# Designing a minibinder against a DUF1186 domain-containing protein

The target is a DUF1186 domain-containing protein from Hyphomicrobiales, and the sequence used may be just one domain of it.

Target sequence: MPDLGAIDDYLHAIATEEKLPDFAIGICTLRIEEPEPKLRVLLRRAADGAHLSDDESFLLFRGIHILGAARDSKACQPLLHLLRRPFRDVNDLLGDAVTESMAKIVAGVFDGDADALFALMIDSSIDGFVREALFGAATFLAGNAASIATGCGCAR

Starting binder, 93 residues: MKFSEEQVEKWLKRLVPMMVDFLEEIGFKDPEGAKKRFKRLMKHLDSVKNPEFKKQFKKELLEGLEKVLEEYKDEPFEFFAAKIEELKEALKE

The predicted pose of the binder on its target:
Amino acid sequence: MPDLGAIDDYLHAIATEEKLPDFAIGICTLRIEEPEPKLRVLLRRAADGAHLSDDESFLLFRGIHILGAARDSKACQPLLHLLRRPFRDVNDLLGDAVTESMAKIVAGVFDGDADALFALMIDSSIDGFVREALFGAATFLAGNAASIATGCGCAR
Amino acid sequence: MKFSEEQVEKWLKRLVPMMVDFLEEIGFKDPEGAKKRFKRLMKHLDSVKNPEFKKQFKKELLEGLEKVLEEYKDEPFEFFAAKIEELKEALKE
Repeated sequence: MPDLGAIDDYLHAIATEEKLPDFAIGICTLRIEEPEPKLRVLLRRAADGAHLSDDESFLLFRGIHILGAARDSKACQPLLHLLRRPFRDVNDLLGDAVTESMAKIVAGVFDGDADALFALMIDSSIDGFVREALFGAATFLAGNAASIATGCGCAR
Repeated sequence: MKFSEEQVEKWLKRLVPMMVDFLEEIGFKDPEGAKKRFKRLMKHLDSVKNPEFKKQFKKELLEGLEKVLEEYKDEPFEFFAAKIEELKEALKE
């Protein structure tokens, strides 16, 4: 049974340490159910436009990579909501992750709601870098699904 | 992933036309930026392991880009013409 204080210590390291704390990130990814509610609340606050402290901003940036790697589908809709914000705000929070990591992160957290994903992709008011990342995610998802379908379908 | 073969086909039939529309939009507004975006989009496609999916995607993308170029016969749309040639070469063995 994981210690609630231990997970909070790992989240604190992720929020505050200048060097990427690989061990804390690995533990949070493997034991995603423990930090996930806190990461999802933080993500939802960012999507809603709440002011984030420097520590919270570090935690958010690193946290979306954790959520993606752990394939936490509960994060899908809040992440898409964040990506709808004005690009200045998205870029201030996520920086180069939009072009470097976002396609993989979105593919990782994808919850199966293709209509929600496609709605951002066709929305001209959404920044071109965000839309491009979402096209990348959709391409990757469709290509992997095609491979799975020819090999054997999952639960149906 | 909860996709069947039918859902993959339905997904592809929506995705490629949306990508063509996106490329048309950025190709008019920022032709130089559009080159870089197309390159990144093709990197995502090339990372897919399924060769038949990649071939079908490129074929449908080529067809969509050709239709856009026809709309602009009286004005050069160099971005689309260049990408059409790239896709034609990629579809040869």

Every structure and every binding outcome below is a computed prediction; nothing here was measured in a lab.

## Helix 1 and the face of helix 2

Step 1 swaps three residues on the binder's first helix: Q7V, V8L and R14Q. Together they look like neither a better nor a worse binder than the starting design, by prediction. Binder V8 rests against A145 and A146 of the target, and L8 does the same. Position 7 touches nothing steadily with either residue. R14 forms a salt bridge with target D115 and lies against F118; Q14 keeps only F118. An uncharged glutamine can't hold a salt bridge, so that bridge probably matters little here, unless another swap offsets its loss. The starting design remains the current lead.

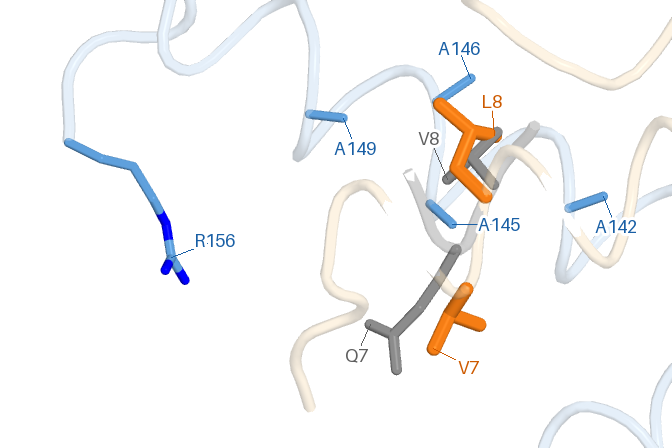
Q7V and V8L beside target residues A142, A145 and A146, with the old side chains in gray, the new ones in orange and the target's residues in blue. These views use one predicted model apiece and draw its polar contacts as dashes; the discussion ignores those that don't recur across predictions.

Step 2 makes the swaps W11F and F22L on helix 1 and R37M on helix 2. With all three in place, affinity for the target is predicted to increase, by a plain margin. The binder settles into a shifted pose. W11 touches target residues F110, A114, F118, A138, L141 and A142; F11 keeps F118, A138 and A142 and adds M121, F135 and T139. L22 holds on to R131 but gives up E132 and F135. M37 still rests on E132, without the arginine's salt bridge to it or its hydrogen bond to the backbone of G128. Elsewhere, binder F3 now reaches A114 and F118, while R14 lets go of D115. A slimmer aromatic may suit the greasy surface around position 11, but the three swaps can't be separated. This variant becomes the current lead.

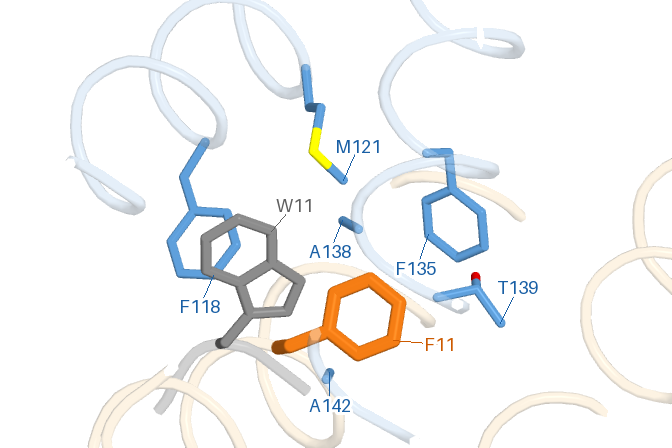
W11F, with the old binder laid onto the new pose, near target residues F118, M121, F135, A138, T139 and A142.

Step 3 pairs V8F on helix 1 with V48Q in the loop after helix 2. Introduced into the current lead, the pair is predicted to impair binding badly. V8 now sits against target A142, and F8 moves to A146. V48 touches T139 and G143, while Q48 meets F140 instead. The pose shifts too: binder F3 loses F110 and A114, and M1 loses D111. One possible reason is that a large ring at position 8 is hard to fit beside small alanines. The lead is unchanged.

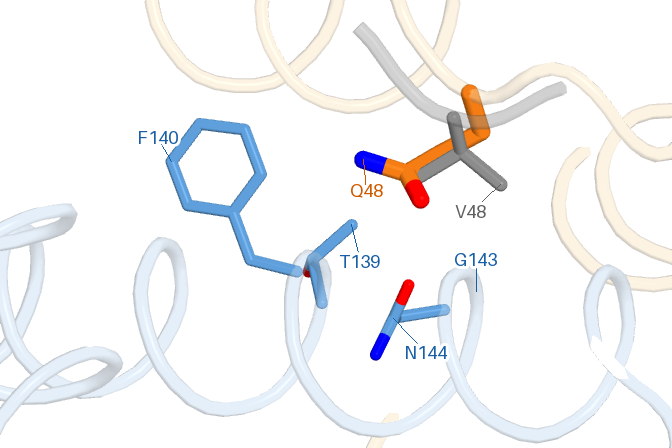
V48Q beside target residues T139, F140, G143 and N144.

Step 4 swaps neighbors on helix 1, F11H and L12K. Their modelled effect on binding is strongly unfavorable. F11 spans target residues F118, M121, F135, A138, T139 and A142, whereas H11 reaches only A114 and F118. Position 12 has no steady contact before or after. M18 picks up F118, M121 and F135, which evidently doesn't make up the difference. Histidine is more polar than phenylalanine, so it probably suits this greasy patch less well, though L12K may share the blame. The lead stays put.

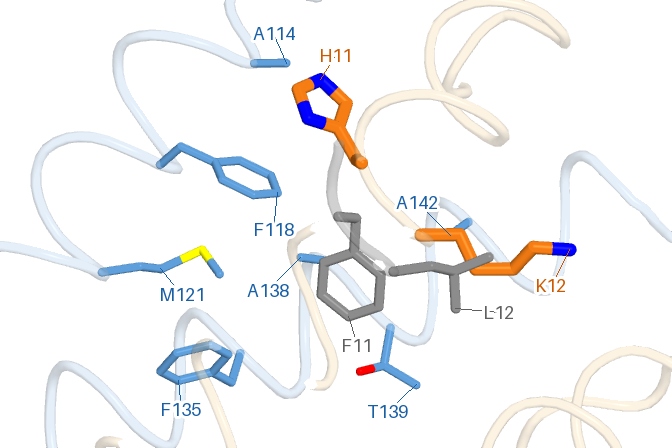
F11H and L12K near target residues A114, F118, M121, F135, A138 and T139.

Step 5 brings in two glutamates: V16E on helix 1 and L45E on helix 2. The variant's predicted affinity decreases sharply. In the lead, V16 lies against target F135, and L45 only grazes T139. The model finds no placement of this variant that it trusts, so there are no new contacts to compare. Putting a negative charge where valine meets the ring of F135 is a likely problem. The lead carries on as before.

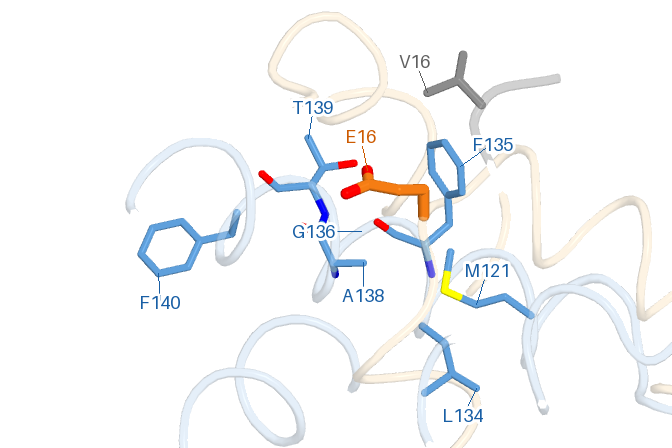
V16E, laid onto the earlier design's pose, near target residues M121, F135, A138 and T139.

## The N-terminal loop, helix 1 and helix 3

Step 6 combines M1Q in the N-terminal loop, F11E on helix 1 and Q56E on helix 3. By prediction, it looks like a much worse binder than the current lead. M1 touches target residues F110, D111 and G112, and Q1 touches nothing steadily. E11 keeps only F118 from the phenylalanine's broad set of contacts. Position 56 is out of contact either way. In the shifted pose F3 loses F110, A114 and F118, while R14 regains its salt bridge with D115. A charged side chain at position 11 is probably a poor match for greasy surroundings. The lead holds.

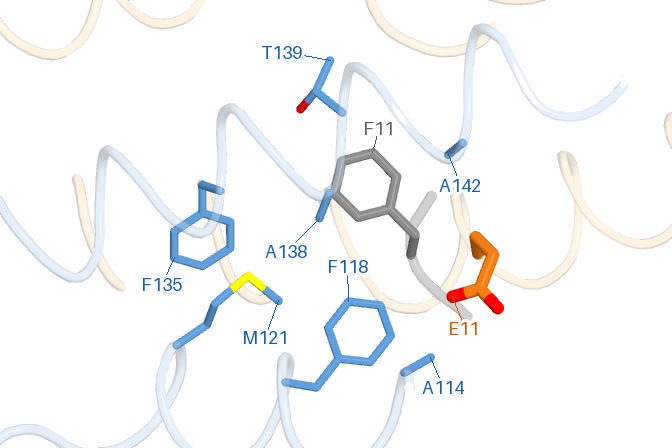
F11E near target residues A114, F118, M121, F135, A138 and A142.

Step 7 tries V8L and M18D on helix 1 with F53L on helix 3. With these swaps, affinity for the target will probably fall a long way. L8 stays on target A142, as V8 does, and D18 stays near I122, as M18 does. The clearest change is at position 53: the phenylalanine covers A142, G143 and A146, and the leucine just brushes A142. Leucine's smaller side chain may leave that surface poorly covered, but the aspartate could also be costly. The lead is kept.

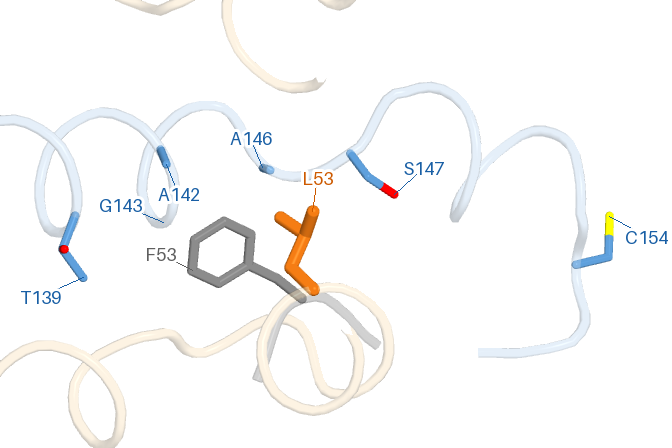
F53L beside target residues T139, A142, G143, A146 and S147.

Step 8 puts V8F next to E9M on helix 1. Introducing them is predicted to impair binding severely. F8 trades target A142 for A146, as it does in step 3. Position 9 makes no steady contact with either residue. A few contacts vanish nearby: M1 with D111, F3 with A138 and Q7 with A114. These losses look modest beside so large a drop, so the contacts explain it only in part. The lead does not change.

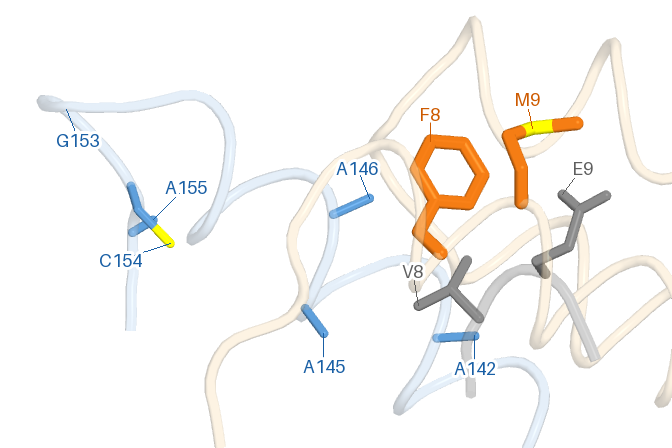
V8F and E9M near target residues A142, A145, A146 and G153.

Step 9 swaps three greasy residues for polar or charged ones: L15Q and M18N on helix 1, and F57D on helix 3. The computed effect on binding is strongly unfavorable. In the lead, L15 touches target F118 and M121, M18 touches I122, and F57 touches F135 and T139. The variant gets no trustworthy placement, so what replaces those contacts is unknown. Polar side chains are likely to be a poor exchange on such a greasy surface. The lead stands.

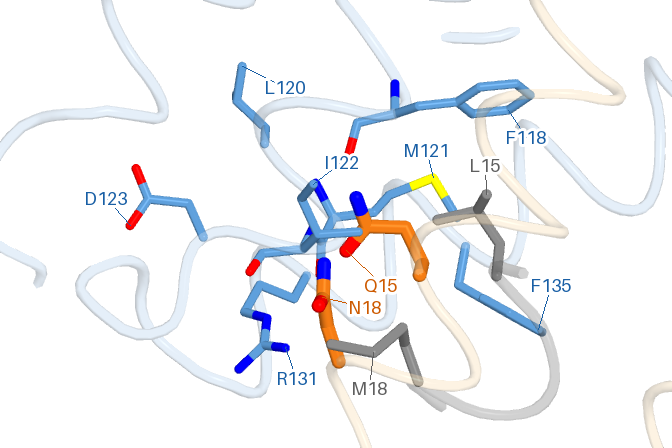
L15Q and M18N, laid onto the earlier design's pose, near target residues F118, M121, I122 and F135.

Step 10 makes two adjacent swaps on helix 3, E52V and F53W. The variant's predicted affinity drops steeply. V52 gains a faint touch on target I148 and C152, where E52 has none. W53 keeps G143 and adds I148, but loses A142 and A146. Elsewhere, the K2 side chain gains a hydrogen bond to the backbone of N144, and V48 loses T139. With gains on both sides of the ledger, the contacts don't account for a drop of this size. The lead remains.

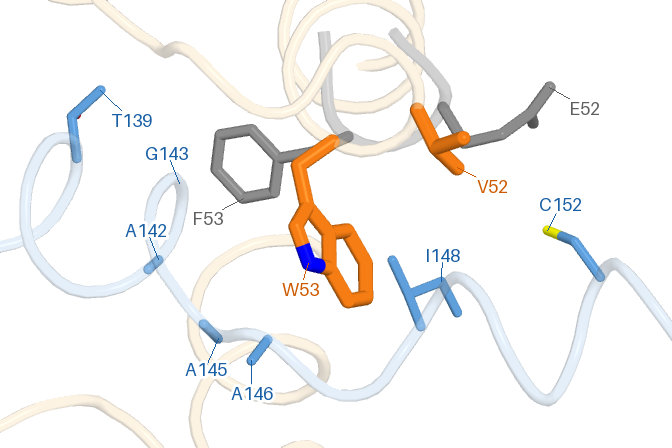
E52V and F53W beside target residues A142, G143, A146, I148 and C152.

Step 11 returns to helix 1 with V8Y and M19V. The model scores this pair as a much worse binder than the current lead. Both new residues keep their predecessors' contacts: Y8 with target A142, V19 with F135. The pose shifts around them, though. L15 loses F118 and M121, and F53 loses A142, while the backbone of F3 gains a hydrogen bond with the backbone of L141. Tyrosine's bulk at position 8 may drive the shift, but M19V can't be ruled out. The lead is retained.

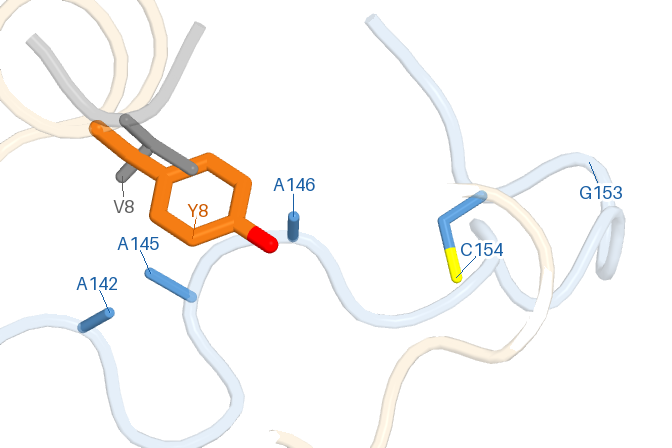
V8Y near target residues A142, A145, A146 and G153.

## Helix 2, the second loop and helix 3

Step 12 swaps M37K on helix 2 and N50M in the loop before helix 3. Affinity will probably decrease, plainly but not drastically. K37 forms a salt bridge with target E132, where M37 simply rests against it. N50 sits on A146, and M50 makes only faint contact with G143 and A146. The opposite charges at 37 and E132 do pair up, yet that doesn't bring a predicted gain. The contacts don't show which swap costs more. The lead is the same as before.

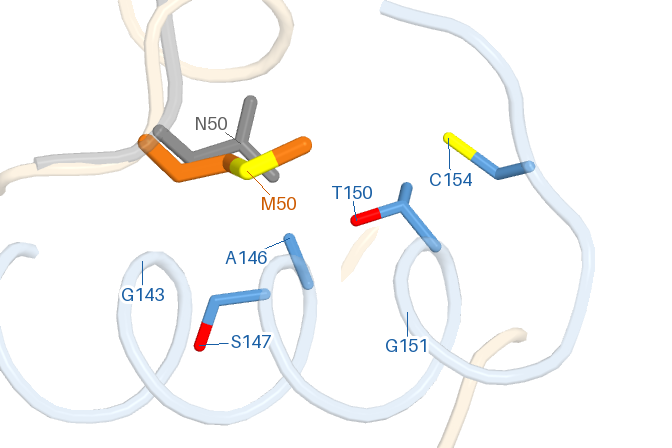
N50M beside target residues G143, A146, S147 and T150.

Step 13 places methionine at two aromatic positions, F11M on helix 1 and F53M on helix 3. The two swaps are predicted to impair binding heavily. M11 keeps target F118 and A138 but loses M121, F135, T139 and A142. M53 keeps A142 and loses G143 and A146. Methionine is greasy but has no ring, so greasiness alone is probably not enough at one or both positions. The lead stays in place.

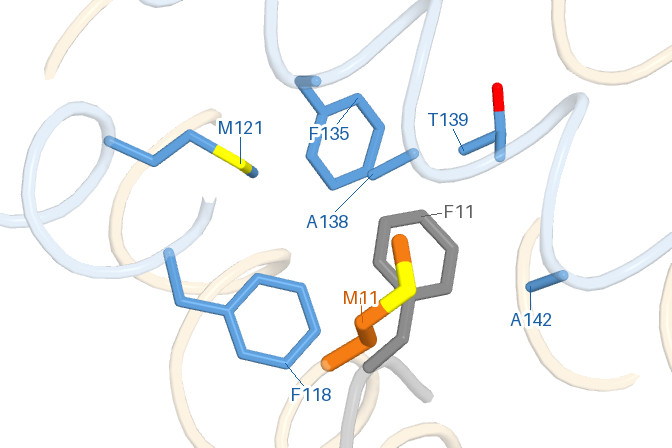
F11M near target residues F118, M121, F135, A138, T139 and A142.

Step 14 makes three swaps on helix 3: E52N, F53L and Q56R. The predicted effect on binding is strongly unfavorable. Positions 52 and 56 have no steady contact with the target before or after. L53 keeps G143 but loses A142 and A146. F57 gains A142, and V48 loses T139. The shrunken contact at 53 is the likeliest cause, although the other two swaps aren't tested apart from it. The lead goes on unaltered.

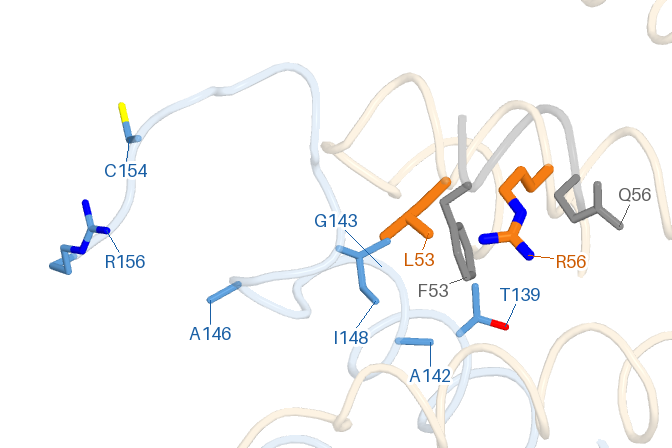
F53L and Q56R beside target residues T139, A142, G143, A146 and I148.

## The helix 1 core and the N-terminal loop

Step 15 swaps M19F on helix 1 and L41A on helix 2. The variant's predicted affinity increases, by a plain margin. F19 keeps the methionine's contact with target F135, while A41 barely reaches that residue, which L41 covers. Around them, E25 gains a salt bridge with R131, M18 gains M121 and M37 gains G128; F11 loses M121 and V48 loses T139. An aromatic side chain may be a good partner for the ring of F135, though L41A could contribute too. This variant becomes the current lead.

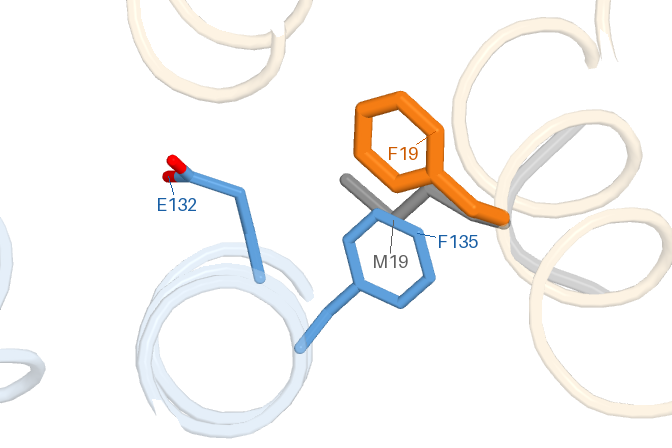
M19F near target residues E132 and F135.

Step 16 combines F3Y in the N-terminal loop with F11A and V16A on helix 1. It looks like a far worse binder than the current lead, by prediction. F3 touches target residues F110, A114, F118, A138, L141 and A142, but Y3 only skims A145. A11 retains a trace of contact with A142, and A16 loses F135 altogether. The pose shifts, and K10 loses its salt bridge with D115. Alanine is probably too small to fill the space at 11 or 16. The lead is not replaced.

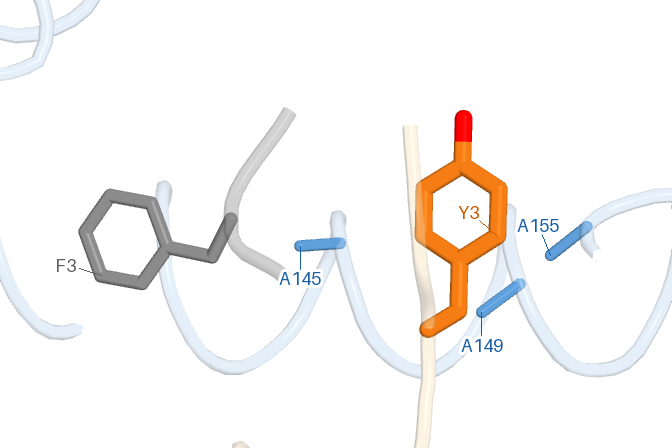
F3Y, with the old binder laid onto the new pose, near target residues A145, A149 and A155.

## The best design

The best design is the variant from step 15, predicted to bind far better than the starting one. It carries five swaps: W11F, M19F, F22L, R37M and L41A.

Final binder: MKFSEEQVEKFLKRLVPMFVDLLEEIGFKDPEGAKKMFKRAMKHLDSVKNPEFKKQFKKELLEGLEKVLEEYKDEPFEFFAAKIEELKEALKE

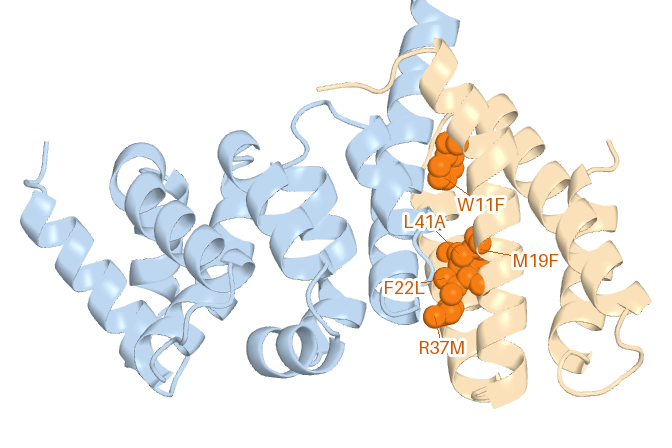
The whole final complex, with the target in pale blue, the binder in pale orange and the side chains that differ from the start as orange spheres.

## What this target wants from a binder

The predictions favor a greasy, well-filled interface built mainly on helix 1, with support from the N-terminal loop and helix 3.

Position 11 has the most evidence. Phenylalanine is in both improved designs, and histidine, glutamate, methionine and alanine all come with large predicted losses, though always alongside other swaps. Position 53 also favors phenylalanine: leucine, methionine and tryptophan each arrive with a large drop. F3 makes broad contacts that the one tyrosine variant loses.

Around these, the predictions favor greasy side chains at 15, 16, 18 and 57, facing target residues such as F118, M121, I122 and F135. Polar or charged replacements there accompany large losses. At 19, phenylalanine looks promising against F135. At 8, a small valine is the safer choice, since every variant with a ring there does much worse; leucine is less clear.

Charge seems to belong at the rim. In the final model, K10 pairs with D115, E25 with R131 and R40 with E132, but none of these binder residues was itself swapped. Nor is every salt bridge worth chasing: the lead improves while losing those at 14 and 37, and restoring one at 37 comes with a predicted loss. What to avoid, then, is charge in the greasy center, side chains too small to fill it, and extra bulk at position 8.